Biochemist: The starting design is a nanobody against a DUF6906 family protein from Bacillaceae.

Target: MTARTIRLKHLNKNGRPVGYFGFFNNMKHLKEIFERHGIDQHTLVQPVLIEGVEISSDRIQDMFSQLNKIIVPKREESGPVKHGKVPTKKQKEAMQKAGLDPKNWLVVKNLTGELHLVNRETPSKKRVVPA

Nanobody: QVQLQESGGGLVQAGGSLRLSCAASGITSSMTLNAWYRQTPGKQRERIAIIGSGQPPAYVDSVKGRFTISRDDAKNTMYLQMNSLIPEDTAVYYCNLIRFDYYRDHDFWGRGTQVTVSS

Predicted complex (target, then binder):
Amino acid sequence: MTARTIRLKHLNKNGRPVGYFGFFNNMKHLKEIFERHGIDQHTLVQPVLIEGVEISSDRIQDMFSQLNKIIVPKREESGPVKHGKVPTKKQKEAMQKAGLDPKNWLVVKNLTGELHLVNRETPSKKRVVPA
Amino acid sequence: QVQLQESGGGLVQAGGSLRLSCAASGITSSMTLNAWYRQTPGKQRERIAIIGSGQPPAYVDSVKGRFTISRDDAKNTMYLQMNSLIPEDTAVYYCNLIRFDYYRDHDFWGRGTQVTVSS
């Protein structure tokens, strides 16, 4: 069987810990679960148990590194990409310095000292980075 | 105290069907994760099906499409519908319940029921 059990806690939107106990078939499925439940590096509460065995902090970091590379289609009503523009070379460098992948973001405002961004695939995600 | 009891095993001709049941007693809350395992002599137990809340069941490839796990939370009973049986399905079948508290899993097992598929 490829399915593996996973047990963890995560902070809900009110900042309170809630438990999750289920199973995942592969890393894409785990990404879908994490997206559905709002589980990420900020909300996760250790320990994390896989197949009943606690996994180390290093393995949790590796897990998120792999999950962050996986793109899961979201059923969002935001529709196609809005009126943002493809970033210029200088704007891409500002995004990279701020830890963002420039190919995932569009520029909606370029103000003095501030670059306002919208995510290409999830337009409700917005960021402001120094420019 | 949680106790699990399997039933519905027996002898069946190849191509036939069986329905296994696993009744849980001593449960005061809903079941968390349930699984069916099987074991042949000299081999490790194999988890062949698992069911939990909020997602479709999962199966090993060798039984996918032939076996169906389900549960009735009101009766605290889990089932395994086994169709299109083949001699390779001959094994002792165990039900498994994992209950979860804040710090650790509580893992419960039935005593097993023999399934024998004749050619």

How does it sit?

Structural biologist: All structures and binding effects here are computed, not measured. Numbering is sequential along each chain, with no antibody scheme.

The nanobody covers two aromatic residues on a target strand. Binder Thr32 and Leu33 in CDR1, and Ile98, Phe100 and Asp105 in CDR3, surround target Phe21. Leu33 also meets target Phe23, as do Ile50, Gln55 and Ala58 in CDR2. The CDR3 backbone hydrogen-bonds to target Arg7, and framework Arg47 forms a salt bridge with target Glu51. This design is the parent until a better variant replaces it.

Biochemist: What does Y103F/D105L do?

Structural biologist: It is expected to hurt. In the parent's CDR3, Tyr103 bonds through its backbone to target Arg7, and Asp105 lies against target Phe21. Both changes remove polar groups, but the variant has no reliable pose to show which matters.

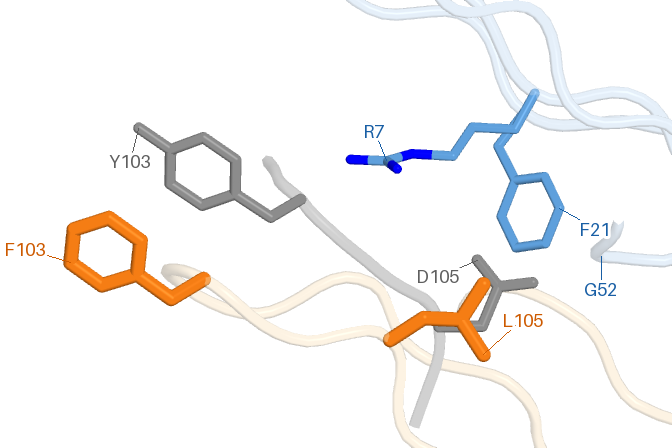
Y103F/D105L is overlaid on the parent's pose, with old side chains gray, new ones orange, and target Arg7, Phe21 and Gly52 blue. Here and below, any dashes link polar atoms that lie close in one sampled model; the text goes by what most predictions agree on, which may be fewer bonds.

Biochemist: And L33T/P56F?

Structural biologist: That should hurt too. Binder Leu33 nestles against target Thr5, Phe21, Gly22 and Phe23, while Pro56 in CDR2 only grazes Phe23. A smaller, polar threonine may cover that patch poorly, though the pose is uncertain and the new phenylalanine could contribute.

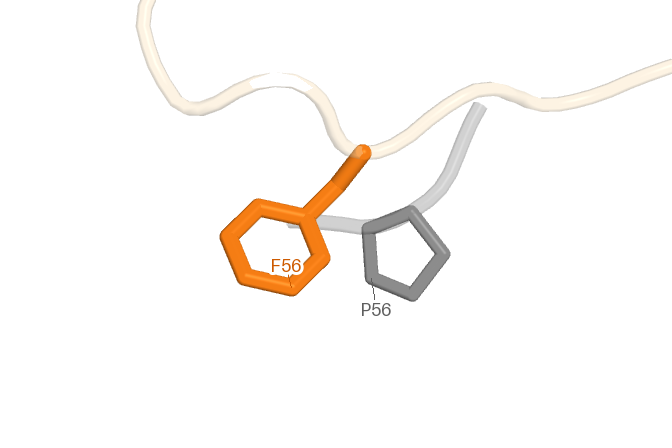
P56F is shown on the parent's pose, with no target residue near enough to draw.

Biochemist: What about L33Y alone?

Structural biologist: It is also expected to hurt. Tyrosine's contacts cannot be assigned with confidence, but I infer that its larger ring and hydroxyl fit badly where leucine meets the target's two phenylalanines.

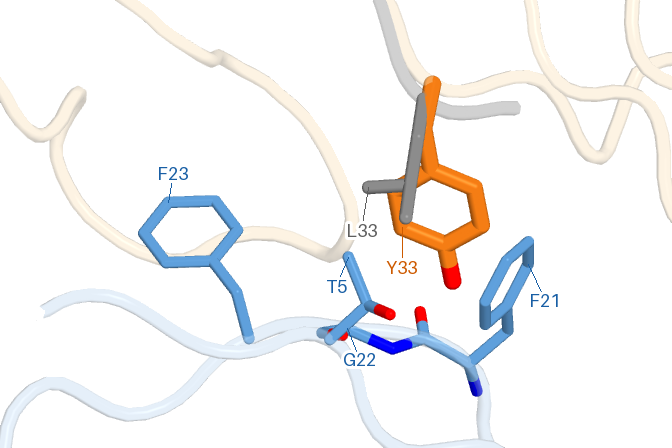
L33Y is overlaid on the parent's pose beside target Thr5, Phe21, Gly22 and Phe23.

Biochemist: How does Q55I/Y102M fare?

Structural biologist: The prediction is that it hurts. Binder Gln55 hydrogen-bonds to target Tyr20 and the Phe23 backbone, which an isoleucine side chain cannot do. Binder Tyr102 rests on target Lys9 and bonds through its backbone to Arg7. With no dependable pose for the pair, either change could be responsible.

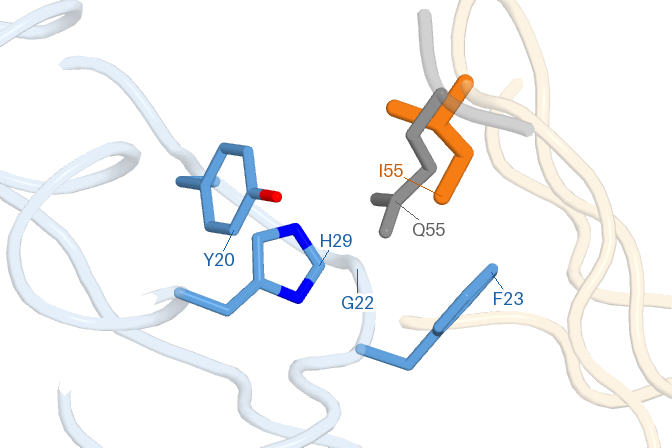
Q55I appears on the parent's pose with target Tyr20, Gly22, Phe23 and His29.

Biochemist: What happens with I50R?

Structural biologist: Expect it to hurt. Binder Ile50 makes hydrophobic contact with target Met1 and Phe23. Arginine's placement is unclear, but burying a charge between those nonpolar side chains would probably be costly.

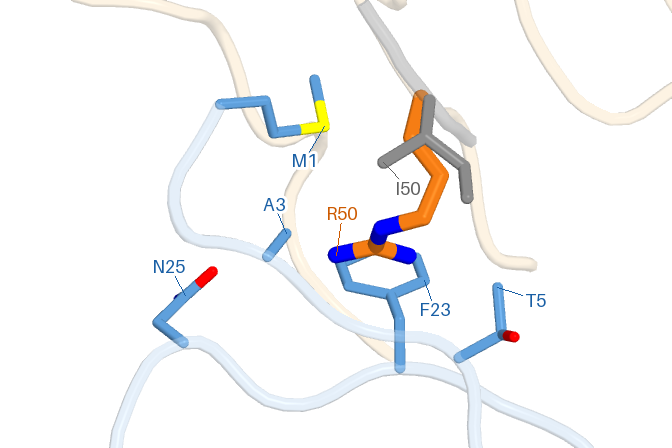
I50R is laid onto the parent's pose near target Met1, Thr5 and Phe23.

Biochemist: And Y59F, in CDR2?

Structural biologist: It is expected to be neutral, so the parent stays. Either ring only brushes target Met1. The pose moves, and binder Asp101 and Tyr103 lose their backbone hydrogen bonds to target Arg7. The contacts don't explain why that carries no clear cost.

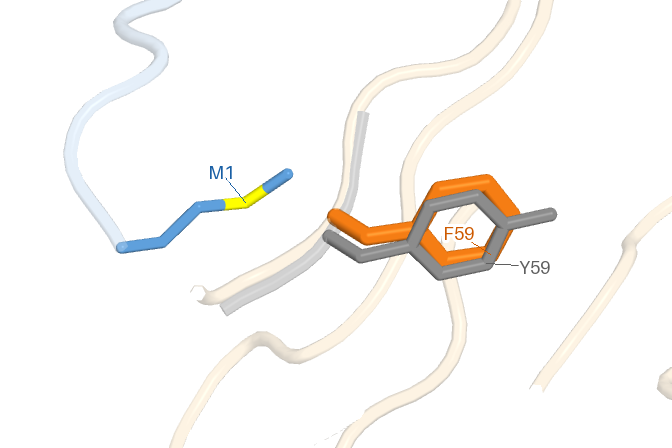
Y59F is shown beside target Met1.

Biochemist: What about L33Y/Y102A?

Structural biologist: The pair is expected to hurt, and no trustworthy pose emerges. Alanine removes the binder ring that lies against target Lys9, but L33Y is already unfavorable alone, so this says little about position 102.

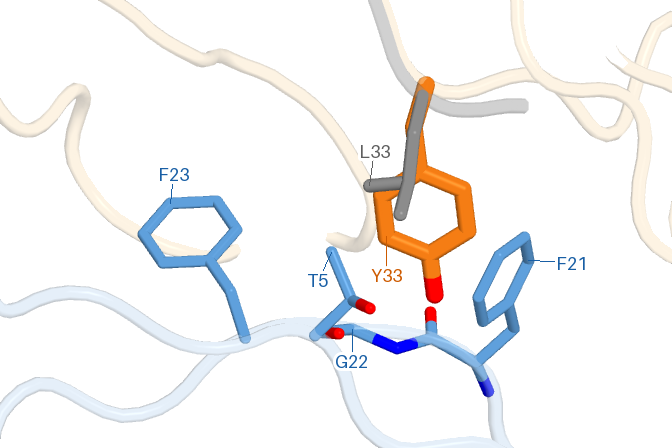
L33Y from this pair is overlaid on the parent's pose with target Thr5, Phe21, Gly22 and Phe23.

Biochemist: How about A58F/Y103L?

Structural biologist: It is predicted to hurt. Binder Ala58 sits against target Phe23, where a phenyl ring might crowd the interface. Replacing binder Tyr103 might also disturb its backbone bond to target Arg7. The variant's pose is too uncertain to settle either idea.

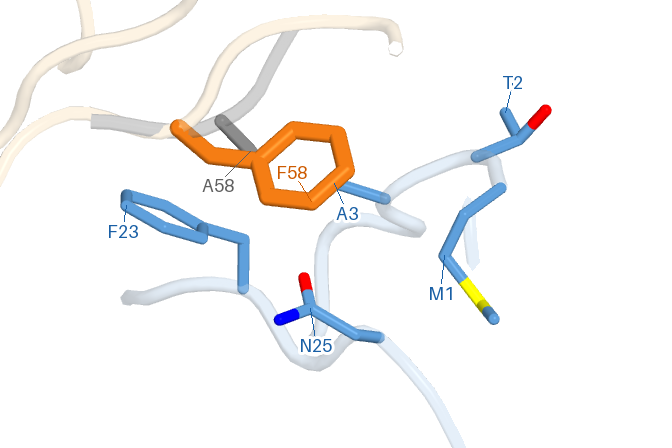
A58F is shown with target Met1, Ala3, Phe23 and Asn25.

Biochemist: And L33V/I50R?

Structural biologist: Again it should hurt, with no reliable pose. Valine shortens the binder side chain that spans target Phe21 and Phe23, and arginine brings charge near Met1. Since I50R is unfavorable alone, valine's own effect is unknown.

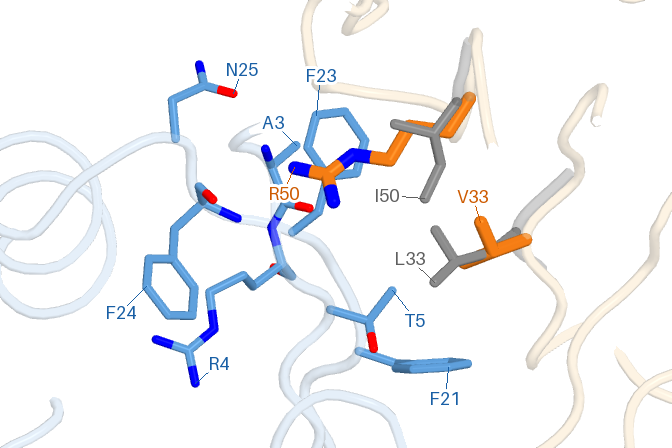
L33V/I50R is laid onto the parent's pose near target Thr5, Phe21 and Phe23.

Biochemist: What does Q55E/D101S do?

Structural biologist: It is expected to help greatly, and becomes the parent. The nanobody shifts. Where Gln55 bonded to target Tyr20 and the Phe23 backbone, Glu55 stays against Phe23 and reaches a target helix. There it touches His29 and Ile33, hydrogen-bonds to His29 and forms a salt bridge with Arg36.

In CDR3, Ser101 only skims target Arg7, without Asp101's backbone bond. The new charge pair is a plausible source of the gain, but neither change is seen alone.

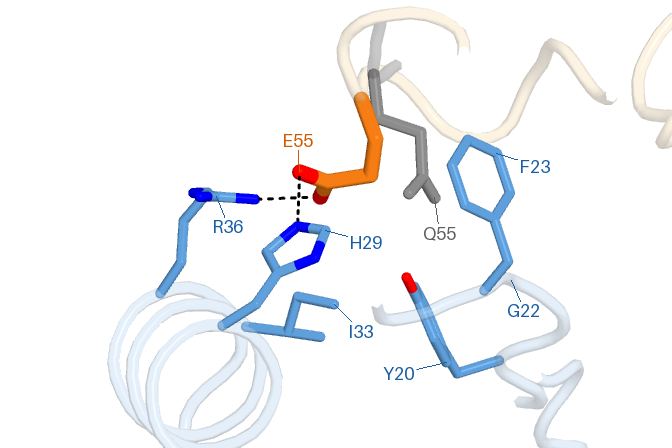
Q55E is shown with target Tyr20, Phe23, His29, Ile33 and Arg36.

Biochemist: What about G52M on that parent?

Structural biologist: It is expected to hurt badly. Binder Gly52 in CDR2 hardly contacts target Phe23, and the methionine variant cannot be placed reliably. There may be no room for a long side chain, or the loop may need glycine's backbone freedom.

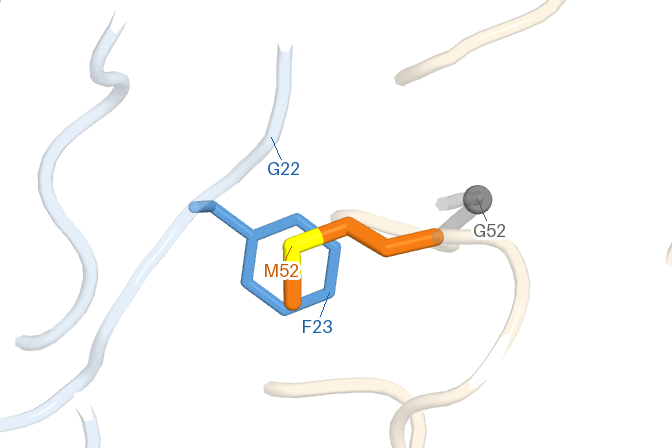
G52M is overlaid on the parent's pose beside target Gly22 and Phe23.

Biochemist: And F100W?

Structural biologist: That should help, and it is carried forward. Like phenylalanine, tryptophan at this CDR3 position lies against target Arg7, Gly19 and Phe21, but its broader ring probably covers them more fully. The pose adjusts, and binder Ser53 gains a hydrogen bond to the target's Phe21 backbone.

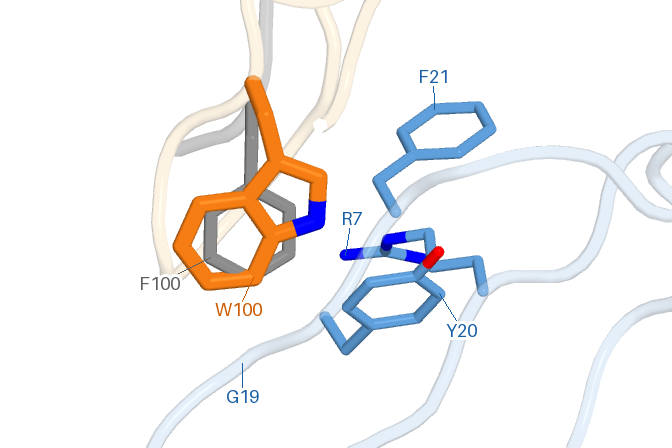
F100W is shown with target Arg7, Gly19, Tyr20 and Phe21.

Biochemist: How does I98L fare?

Structural biologist: It is expected to help, giving a new parent. Both isomers contact target Phe21, while binder Asp105 loses its contact with that ring in this variant. Leucine branches farther from the backbone and may fit more comfortably, though the contacts alone don't explain the gain.

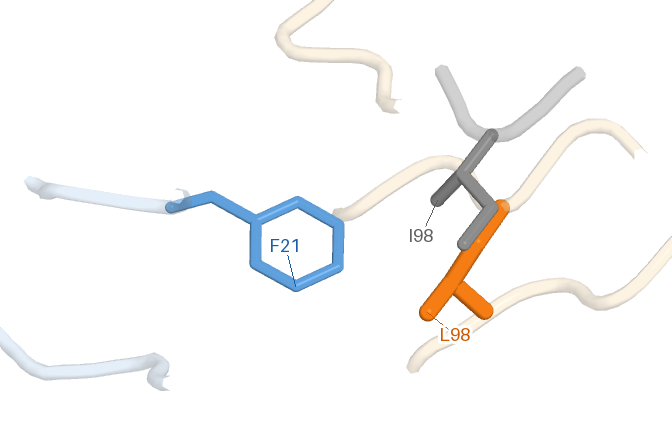
I98L is shown against target Phe21.

Biochemist: And I51L?

Structural biologist: That is predicted to hurt severely, and it leaves no dependable pose. Binder Ile51 in CDR2 only grazes target Phe23, so direct contact hardly accounts for it. Perhaps its shape supports the loop that presents Ile50 and Glu55.

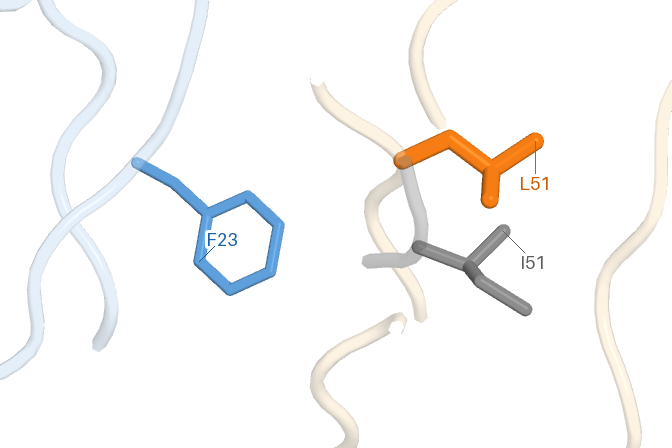
I51L appears on the parent's pose near target Phe23.

Biochemist: What happens with R99L/R104P?

Structural biologist: The pair is expected to help, and both changes are kept. Neither CDR3 position has much direct contact. Arg99 brushes target Phe21, and Leu99 brushes Phe21 and Arg7. Arg104 grazes target Arg7, whereas Pro104 makes no lasting contact.

Their neighbors change as the pose shifts. Binder Trp100 gains a backbone hydrogen bond to target Arg7, and Tyr103 settles against that arginine while Asp105 stops packing against it. Removing positive charge near Arg7 may matter, or proline may steady the loop, but the effects cannot be separated.

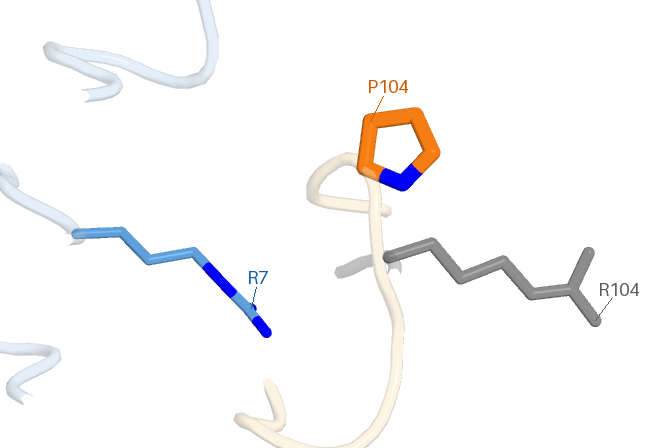
R104P is shown near target Arg7.

Biochemist: What about L98I/W100F?

Structural biologist: Restoring those starting residues is expected to hurt a great deal. Binder Ile98 still meets target Phe21. Phe100 keeps target Gly19 and Phe21 but lacks tryptophan's contacts with Arg7 and Lys9, including the backbone bond to Arg7. Binder Leu33 also trades target Thr5 for Phe23. The result agrees with the separate gains from I98L and F100W.

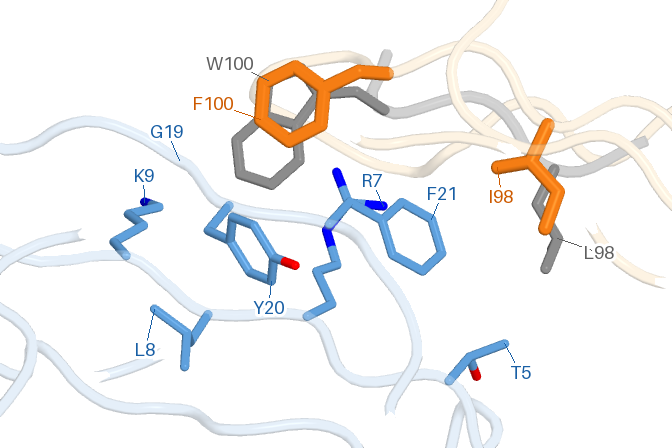
L98I/W100F is shown with target Thr5, Arg7, Lys9, Gly19 and Phe21.

Biochemist: And L33I?

Structural biologist: It is expected to hurt. Isoleucine touches target Thr5, Phe21 and Gly22 just as leucine does, but the nanobody moves. Binder Met31 picks up target Gly19 and Phe21, and Tyr102 picks up Lys9. Meanwhile, binder Thr32 leaves target Phe21, Ala58 leaves Phe23, and Trp100 loses its backbone bond to Arg7. Since every variant replacing Leu33 fares worse, leucine's particular shape seems to matter.

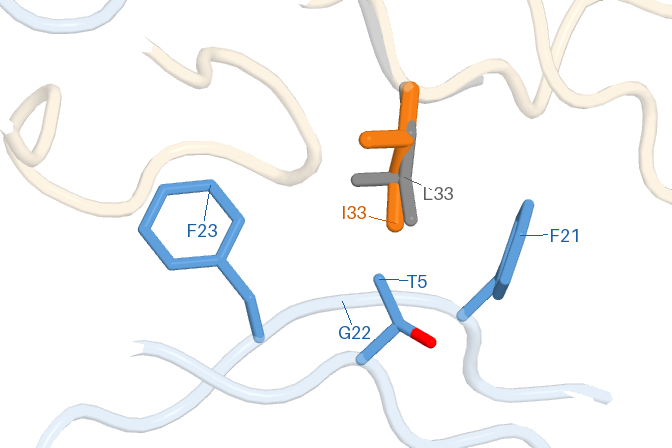
L33I is shown with the parent laid onto the new pose, beside target Thr5, Phe21, Gly22 and Phe23.

Biochemist: Which design is best overall?

Structural biologist: The one carrying Q55E/I98L/R99L/F100W/D101S/R104P. It is predicted to bind far better than the start, and its interface is modelled with confidence.

Its sequence: QVQLQESGGGLVQAGGSLRLSCAASGITSSMTLNAWYRQTPGKQRERIAIIGSGEPPAYVDSVKGRFTISRDDAKNTMYLQMNSLIPEDTAVYYCNLLLWSYYPDHDFWGRGTQVTVSS

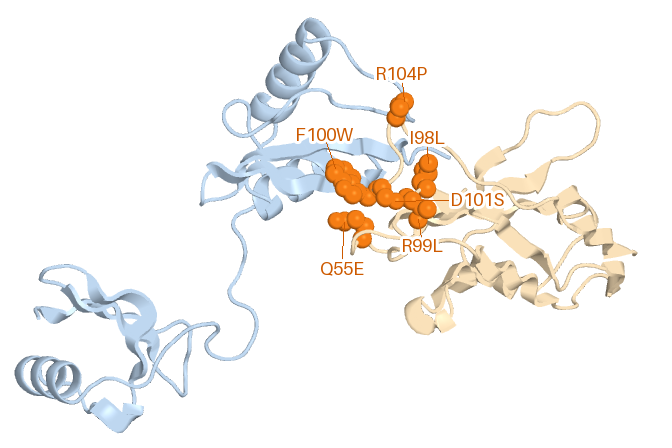
The whole final complex shows the target in pale blue and the binder in pale orange, with side chains that differ from the start as orange spheres.

Biochemist: So what does this target want from a binder?

Structural biologist: The predictions favor closely fitted hydrophobic cover for target Phe21 and Phe23: leucines at binder positions 33 and 98, a broad tryptophan at 100, and Ile50 and the small Ala58 retained.

Around that core, they favor complementary charges. In the best design, binder Glu55 pairs with target Arg36, binder Asp105 with target Arg7, and binder Arg47 with target Glu51. CDR3 also offers Arg7 backbone hydrogen bonds from Trp100 and Tyr102. The case for Glu55, and for removing the CDR3 arginines, rests on paired changes.

They argue against arginine at binder position 50, a long side chain such as methionine at 52, tyrosine or isoleucine at 33, and leucine at 51. Avoid assuming that a conservative swap is harmless: isoleucine to leucine is expected to help at 98 but to hurt severely at 51, a position that scarcely meets the target.